Q: A methionine lies amid the site on our target, a rhodanese domain-containing protein from Verrucomicrobiales, on a helical surface mixing hydrophobic and acidic side chains.

The target sequence is MNAAAQLAVLAAVSLPASGICYRIVGPPDRKITCDPVTLKPHEICFEDVMTRWQGKVLWVDARPRKEWEADGVPGSILWNVDPAEDALKFEADAMERFVDSPTVIVYCGEGNCGLSLQVVEKILKLGVISEVHALHGGVGTLREAGLLKGSSSAP

The starting binder is SSSSSSSSSSRREKIKKMIRKLKKMKKKLTAIKRRIKKMFKKYIKIRKKGKGGGDDDELKKIKEMMKMDVRVAIKMKRKIRRMIKKIMKLL

How does the binder meet that methionine?

A: Its second helix rests against target Met95, while its first runs along the target from Asp86 to Asp100. All structures and effects on binding here come from a model's predictions, not from measurement.

Q: What does K33T do in the binder's first helix?

A: Lys33 lies against target Val99 and forms a salt bridge with Asp100. The substitution is expected to reduce affinity. Threonine only grazes Val99, and probably lacks the reach and charge to engage Asp100.

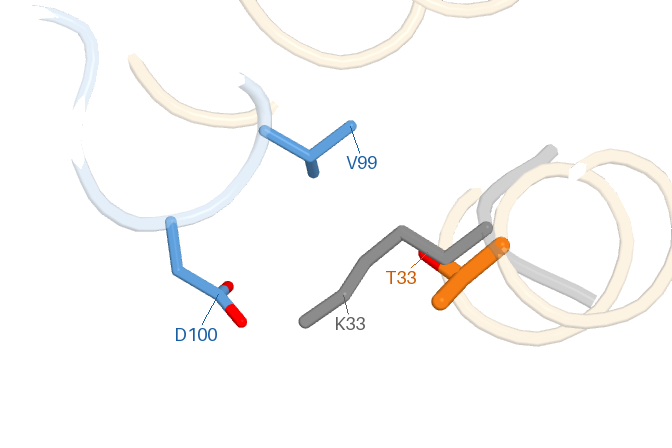
K33T beside target Val99 and Asp100, with the old side chain gray, the new one orange and target residues blue. The close-ups each come from a single predicted structure, whose polar contacts are dashed; the description keeps to bonds found in a majority of the models.

Q: And Y43H, further along that helix?

A: Tyr43 contacts target Leu88 and Ala92 and hydrogen-bonds to the Leu88 backbone. The change is predicted to be neutral. Histidine keeps only the packing against Leu88, suggesting the hydrogen bond is dispensable. The parent sequence stays.

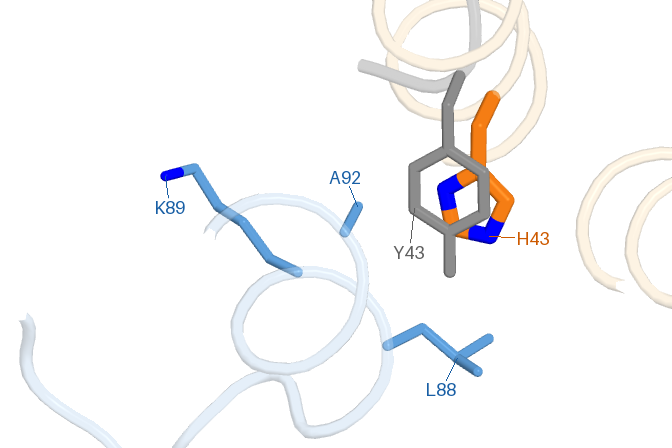
Y43H with target Leu88, Lys89 and Ala92.

Q: How about K67R in the second helix?

A: Lys67 lies across target Met95, Leu126 and Val128. This design ranks lower than the parent sequence. Arginine keeps Met95 and hydrogen-bonds to the Leu126 backbone, but gives up the other packing. Lysine's slimmer chain may fit this hydrophobic patch better.

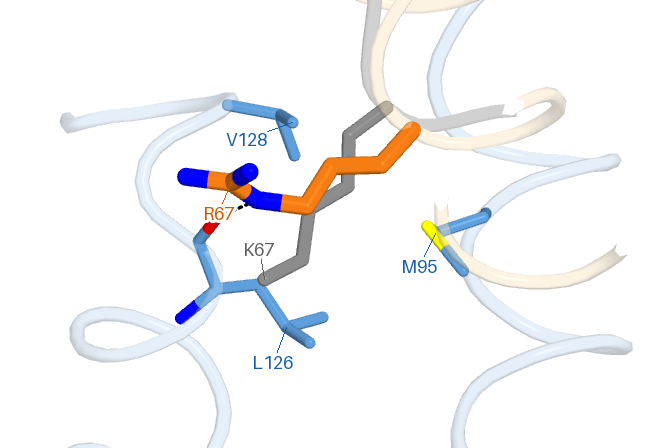
K67R with target Met95, Leu126 and Val128.

Q: What happens with K33A+R47D?

A: Binder Lys33 pairs with target Asp100, and Arg47 with Asp86, at opposite ends of the site. Predicted binding is weaker, and the model cannot place the binder reliably. Both positive charges are gone and Asp47 could repel Asp86, but the two effects cannot be separated.

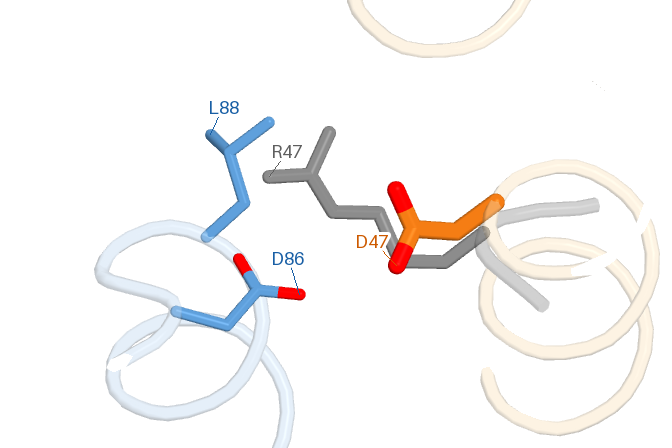
R47D with target Asp86 and Leu88.

Q: What about F40Q+V70A?

A: Binder Phe40 covers target Ala92, Asp93 and Glu96, while Val70 meets Met95 and Val99. The pair scores below the parent sequence. Gln40 retreats to Ala92, hydrogen-bonding to its backbone, and Ala70 makes only glancing contacts. Lost packing at either position could be responsible.

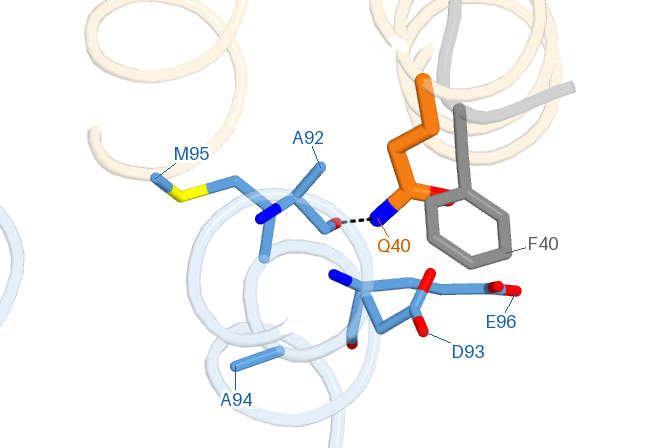
F40Q with target Ala92, Asp93, Met95 and Glu96.

Q: How does R71T+A73Y fare?

A: Binder Arg71 hydrogen-bonds to the backbone of target Gly127 and leans on Val128; Ala73 touches Val99. The design ranks far lower, with no dependable binding arrangement. Threonine may fall short of the loop, or tyrosine may crowd Val99, but both ideas are conjecture.

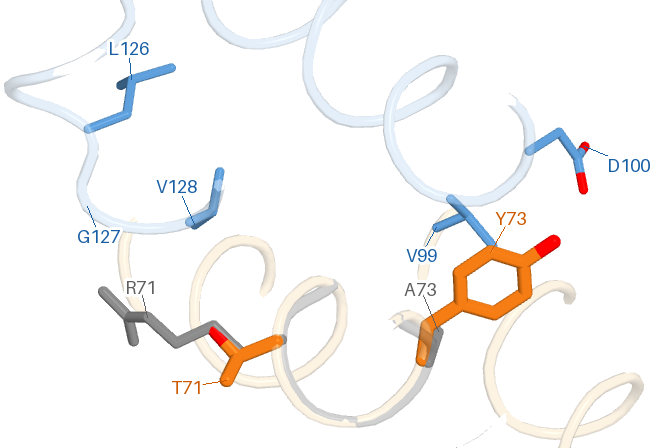
R71T+A73Y laid onto the earlier design's pose, with target Val99, Asp100, Gly127 and Val128.

Q: And F40Y+K77H?

A: Binder Phe40 spans target Ala92, Asp93 and Glu96; Lys77 contacts Val99 and pairs with Asp100. Together the substitutions are expected to enhance affinity, and this becomes the parent sequence. Tyr40 keeps the ring's contacts and adds a hydrogen bond to Asp93, whereas His77 loses the salt bridge and just brushes Val99. The new hydroxyl is a plausible explanation, though neither change is tested alone.

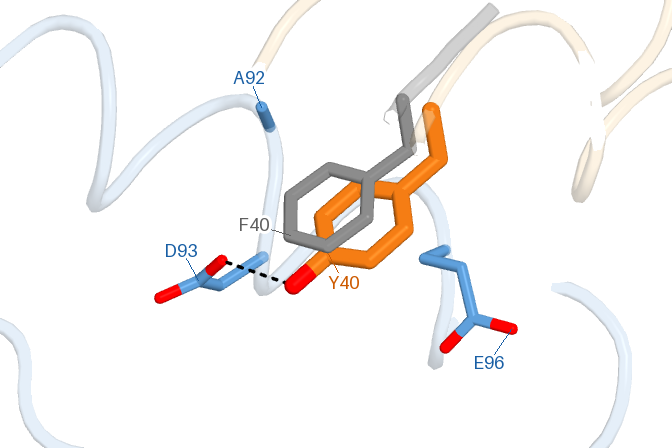
F40Y with target Ala92, Asp93 and Glu96.

Q: What does K63L do in the second helix?

A: Lys63 forms a salt bridge with target Glu91. Predicted binding is much stronger, so Leu63 joins the parent sequence. Leucine nestles against Glu91 and Ala92, and binder Tyr43 gains a hydrogen bond to the Leu88 backbone. Nonpolar packing here seems to be worth more than a charge pair, which must compete with water.

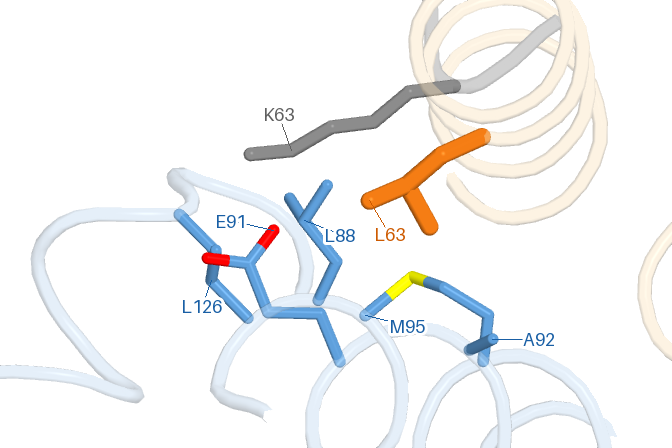
K63L with target Leu88, Glu91, Ala92 and Met95.

Q: How about Y40R+R71Q?

A: Binder Tyr40 hydrogen-bonds to target Asp93 and covers Ala92 and Glu96; Arg71 now bonds to the backbones of Leu126 and Gly127. The combination is predicted to be strongly deleterious. Arg40 forms salt bridges with Asp93 and Glu96 but also approaches the positive Lys89. Gln71 keeps the Gly127 bond and loses the one to Leu126. Repulsion, the missing ring or the looser hold on the loop could each contribute.

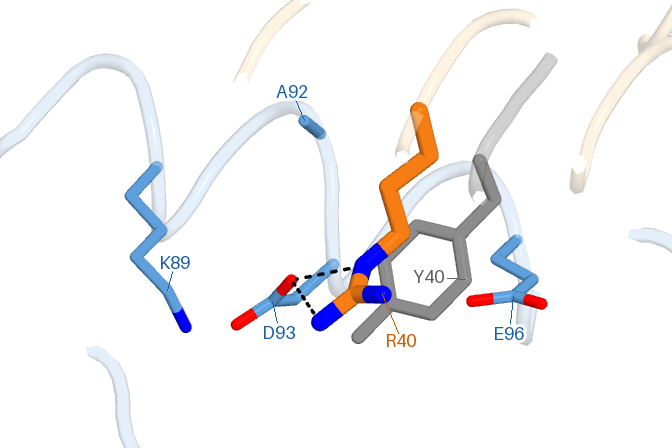
Y40R with target Lys89, Ala92, Asp93 and Glu96.

Q: What comes of R47Y in the first helix?

A: Arg47 pairs with target Asp86 but also rests against the like-charged Lys89. The design ranks about level with the parent sequence, which is kept. Tyrosine retains the Lys89 contact, and shedding an attraction and a repulsion together may cancel out.

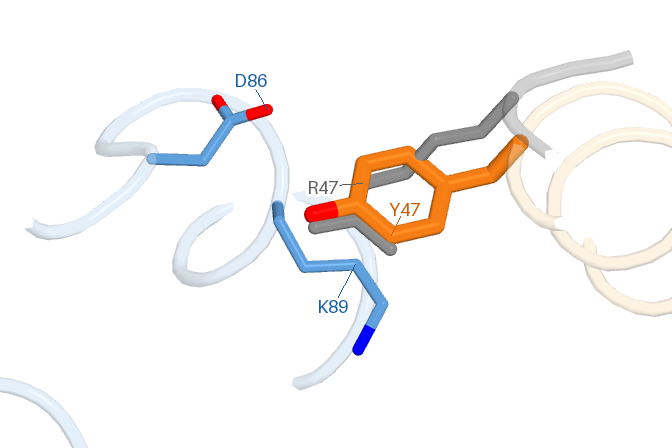
R47Y with target Asp86 and Lys89.

Q: And I36V, in the same helix?

A: Ile36 only skims target Met95, Glu96 and Val99. Valine is predicted to be beneficial and is carried forward. It settles against Val99, while binder Lys37 gains a hydrogen bond to the Glu96 backbone and Ala73 regains contact with Val99. The smaller side chain may let the helices seat more closely.

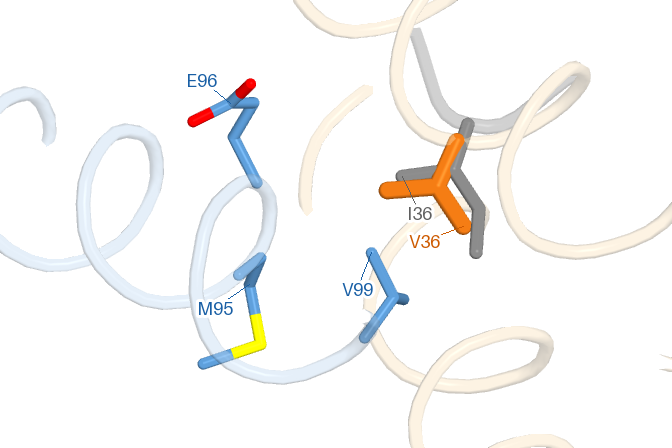
I36V with target Met95, Glu96 and Val99.

Q: What does Y40M do?

A: Binder Tyr40 still lies over target Ala92, Asp93 and Glu96, hydrogen-bonded to Asp93. This design scores far below the parent sequence. Methionine loses that bond and the Glu96 contact, and neighboring binder Lys37 loses its salt bridges to Glu96 and Asp100. A rigid ring with a polar tip apparently suits this acidic surface better than a flexible nonpolar chain.

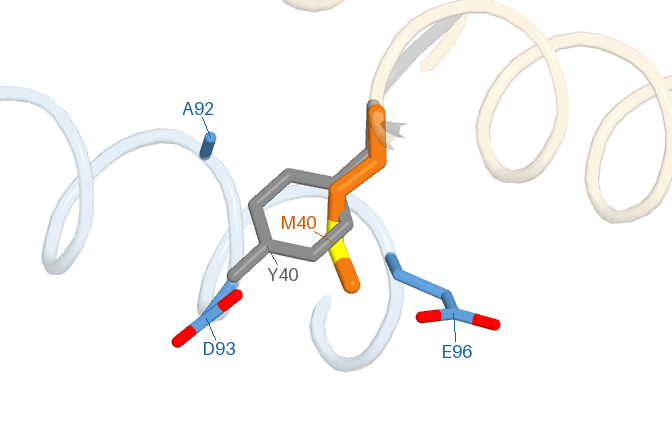
Y40M, with the old binder laid onto the new pose, beside target Ala92, Asp93 and Glu96.

Q: How about I44S, one turn along?

A: Ile44 rests against target Lys89. Predicted binding is essentially unchanged, and the parent sequence stands. Serine makes no lasting contact with the target, so that packing probably contributes little.

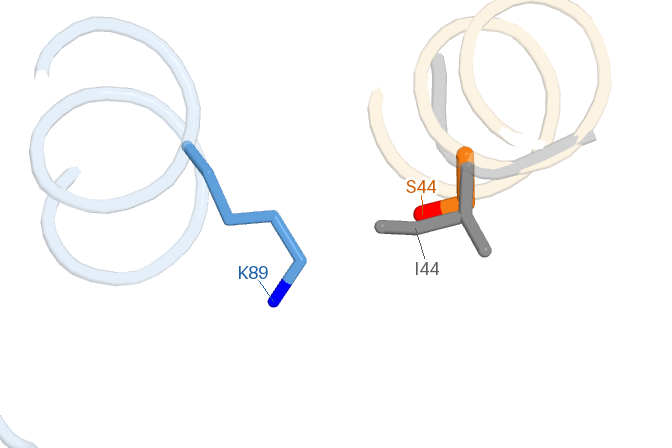
I44S with target Lys89.

Q: What happens with V36W+R71F?

A: Binder Val36 touches target Val99, and Arg71 holds the Gly127 backbone and Val128. The pair is expected to reduce affinity sharply, and no reliable complex emerges. Tryptophan may be too bulky, and phenylalanine's side chain cannot donate arginine's hydrogen bond; either could account for it.

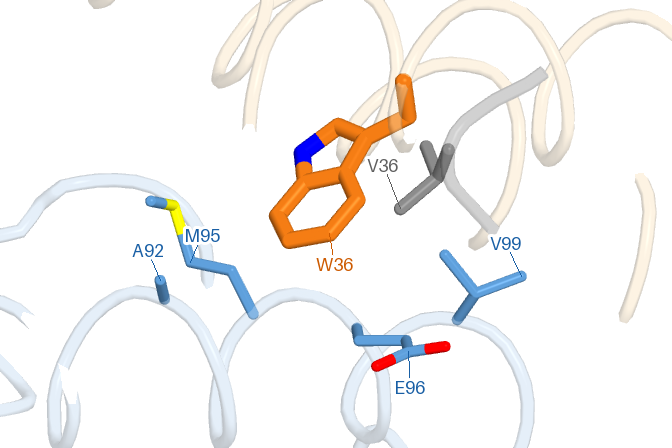
V36W with target Ala92, Met95, Glu96 and Val99.

Q: And I44H+M66Y?

A: Binder Ile44 contacts target Lys89, and Met66 lies against Met95. The design ranks much lower. His44 adds a hydrogen bond to Asp93, and Tyr66 bonds to the backbones of Ala92 and Glu96, but binder Lys33 loses its Val99 contact and Lys37 its backbone bond to Glu96. The larger ring may displace the first helix, although its effect is not isolated.

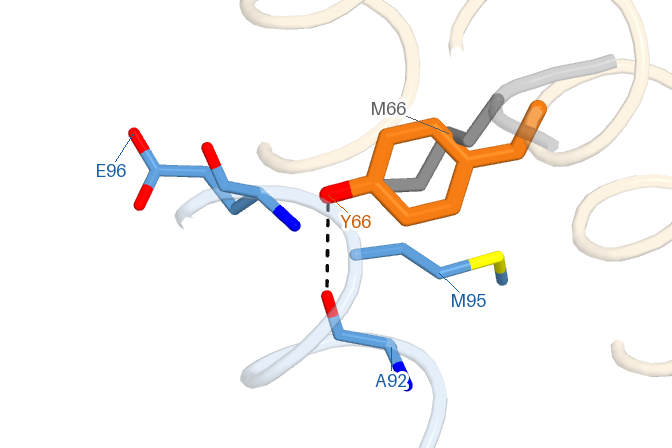
M66Y with target Ala92, Met95 and Glu96.

Q: Which design is best overall?

A: The one carrying I36V+F40Y+K63L+K77H. It ranks far higher than the start, with a confidently predicted interface.

Its sequence is SSSSSSSSSSRREKIKKMIRKLKKMKKKLTAIKRRVKKMYKKYIKIRKKGKGGGDDDELKKILEMMKMDVRVAIKMHRKIRRMIKKIMKLL

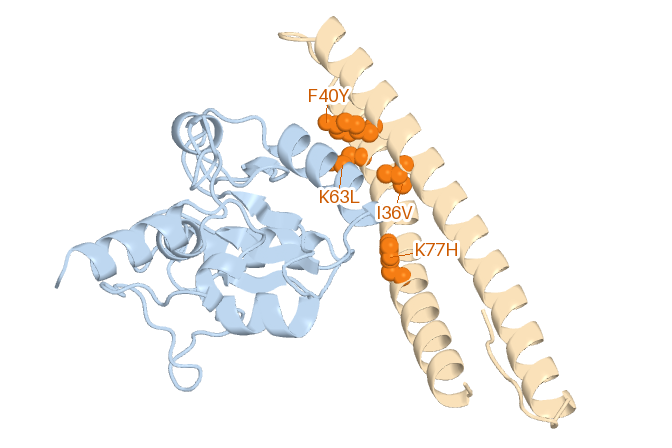
The whole final complex, with the target pale blue, the binder pale orange and the side chains that differ from the start as orange spheres.

Q: What does this target want from a binder?

A: The predictions favor a compact nonpolar center: binder Leu63 against target Glu91 and Ala92, and Val36 against Val99. Binder Met66 and Val70 cover target Met95, though each is changed only in a pair. Position 40 favors tyrosine, with its ring over Ala92 and Glu96 and its hydroxyl bonded to Asp93.

Around that center, they favor lysine at binder position 33 for target Asp100, and at 67 for Met95 and Val128. Arg71, bonded to the Gly127 backbone, looks worth keeping, although it too is never changed alone. Binder positions 43, 44 and 47 each tolerate a replacement.

The predictions argue against removing the ring at 40 or shortening Lys33 and, more tentatively, against an acid at 47 or bulky aromatics at 36, 66, 71 and 73. Extra salt bridges and hydrogen bonds do not by themselves ensure stronger predicted binding.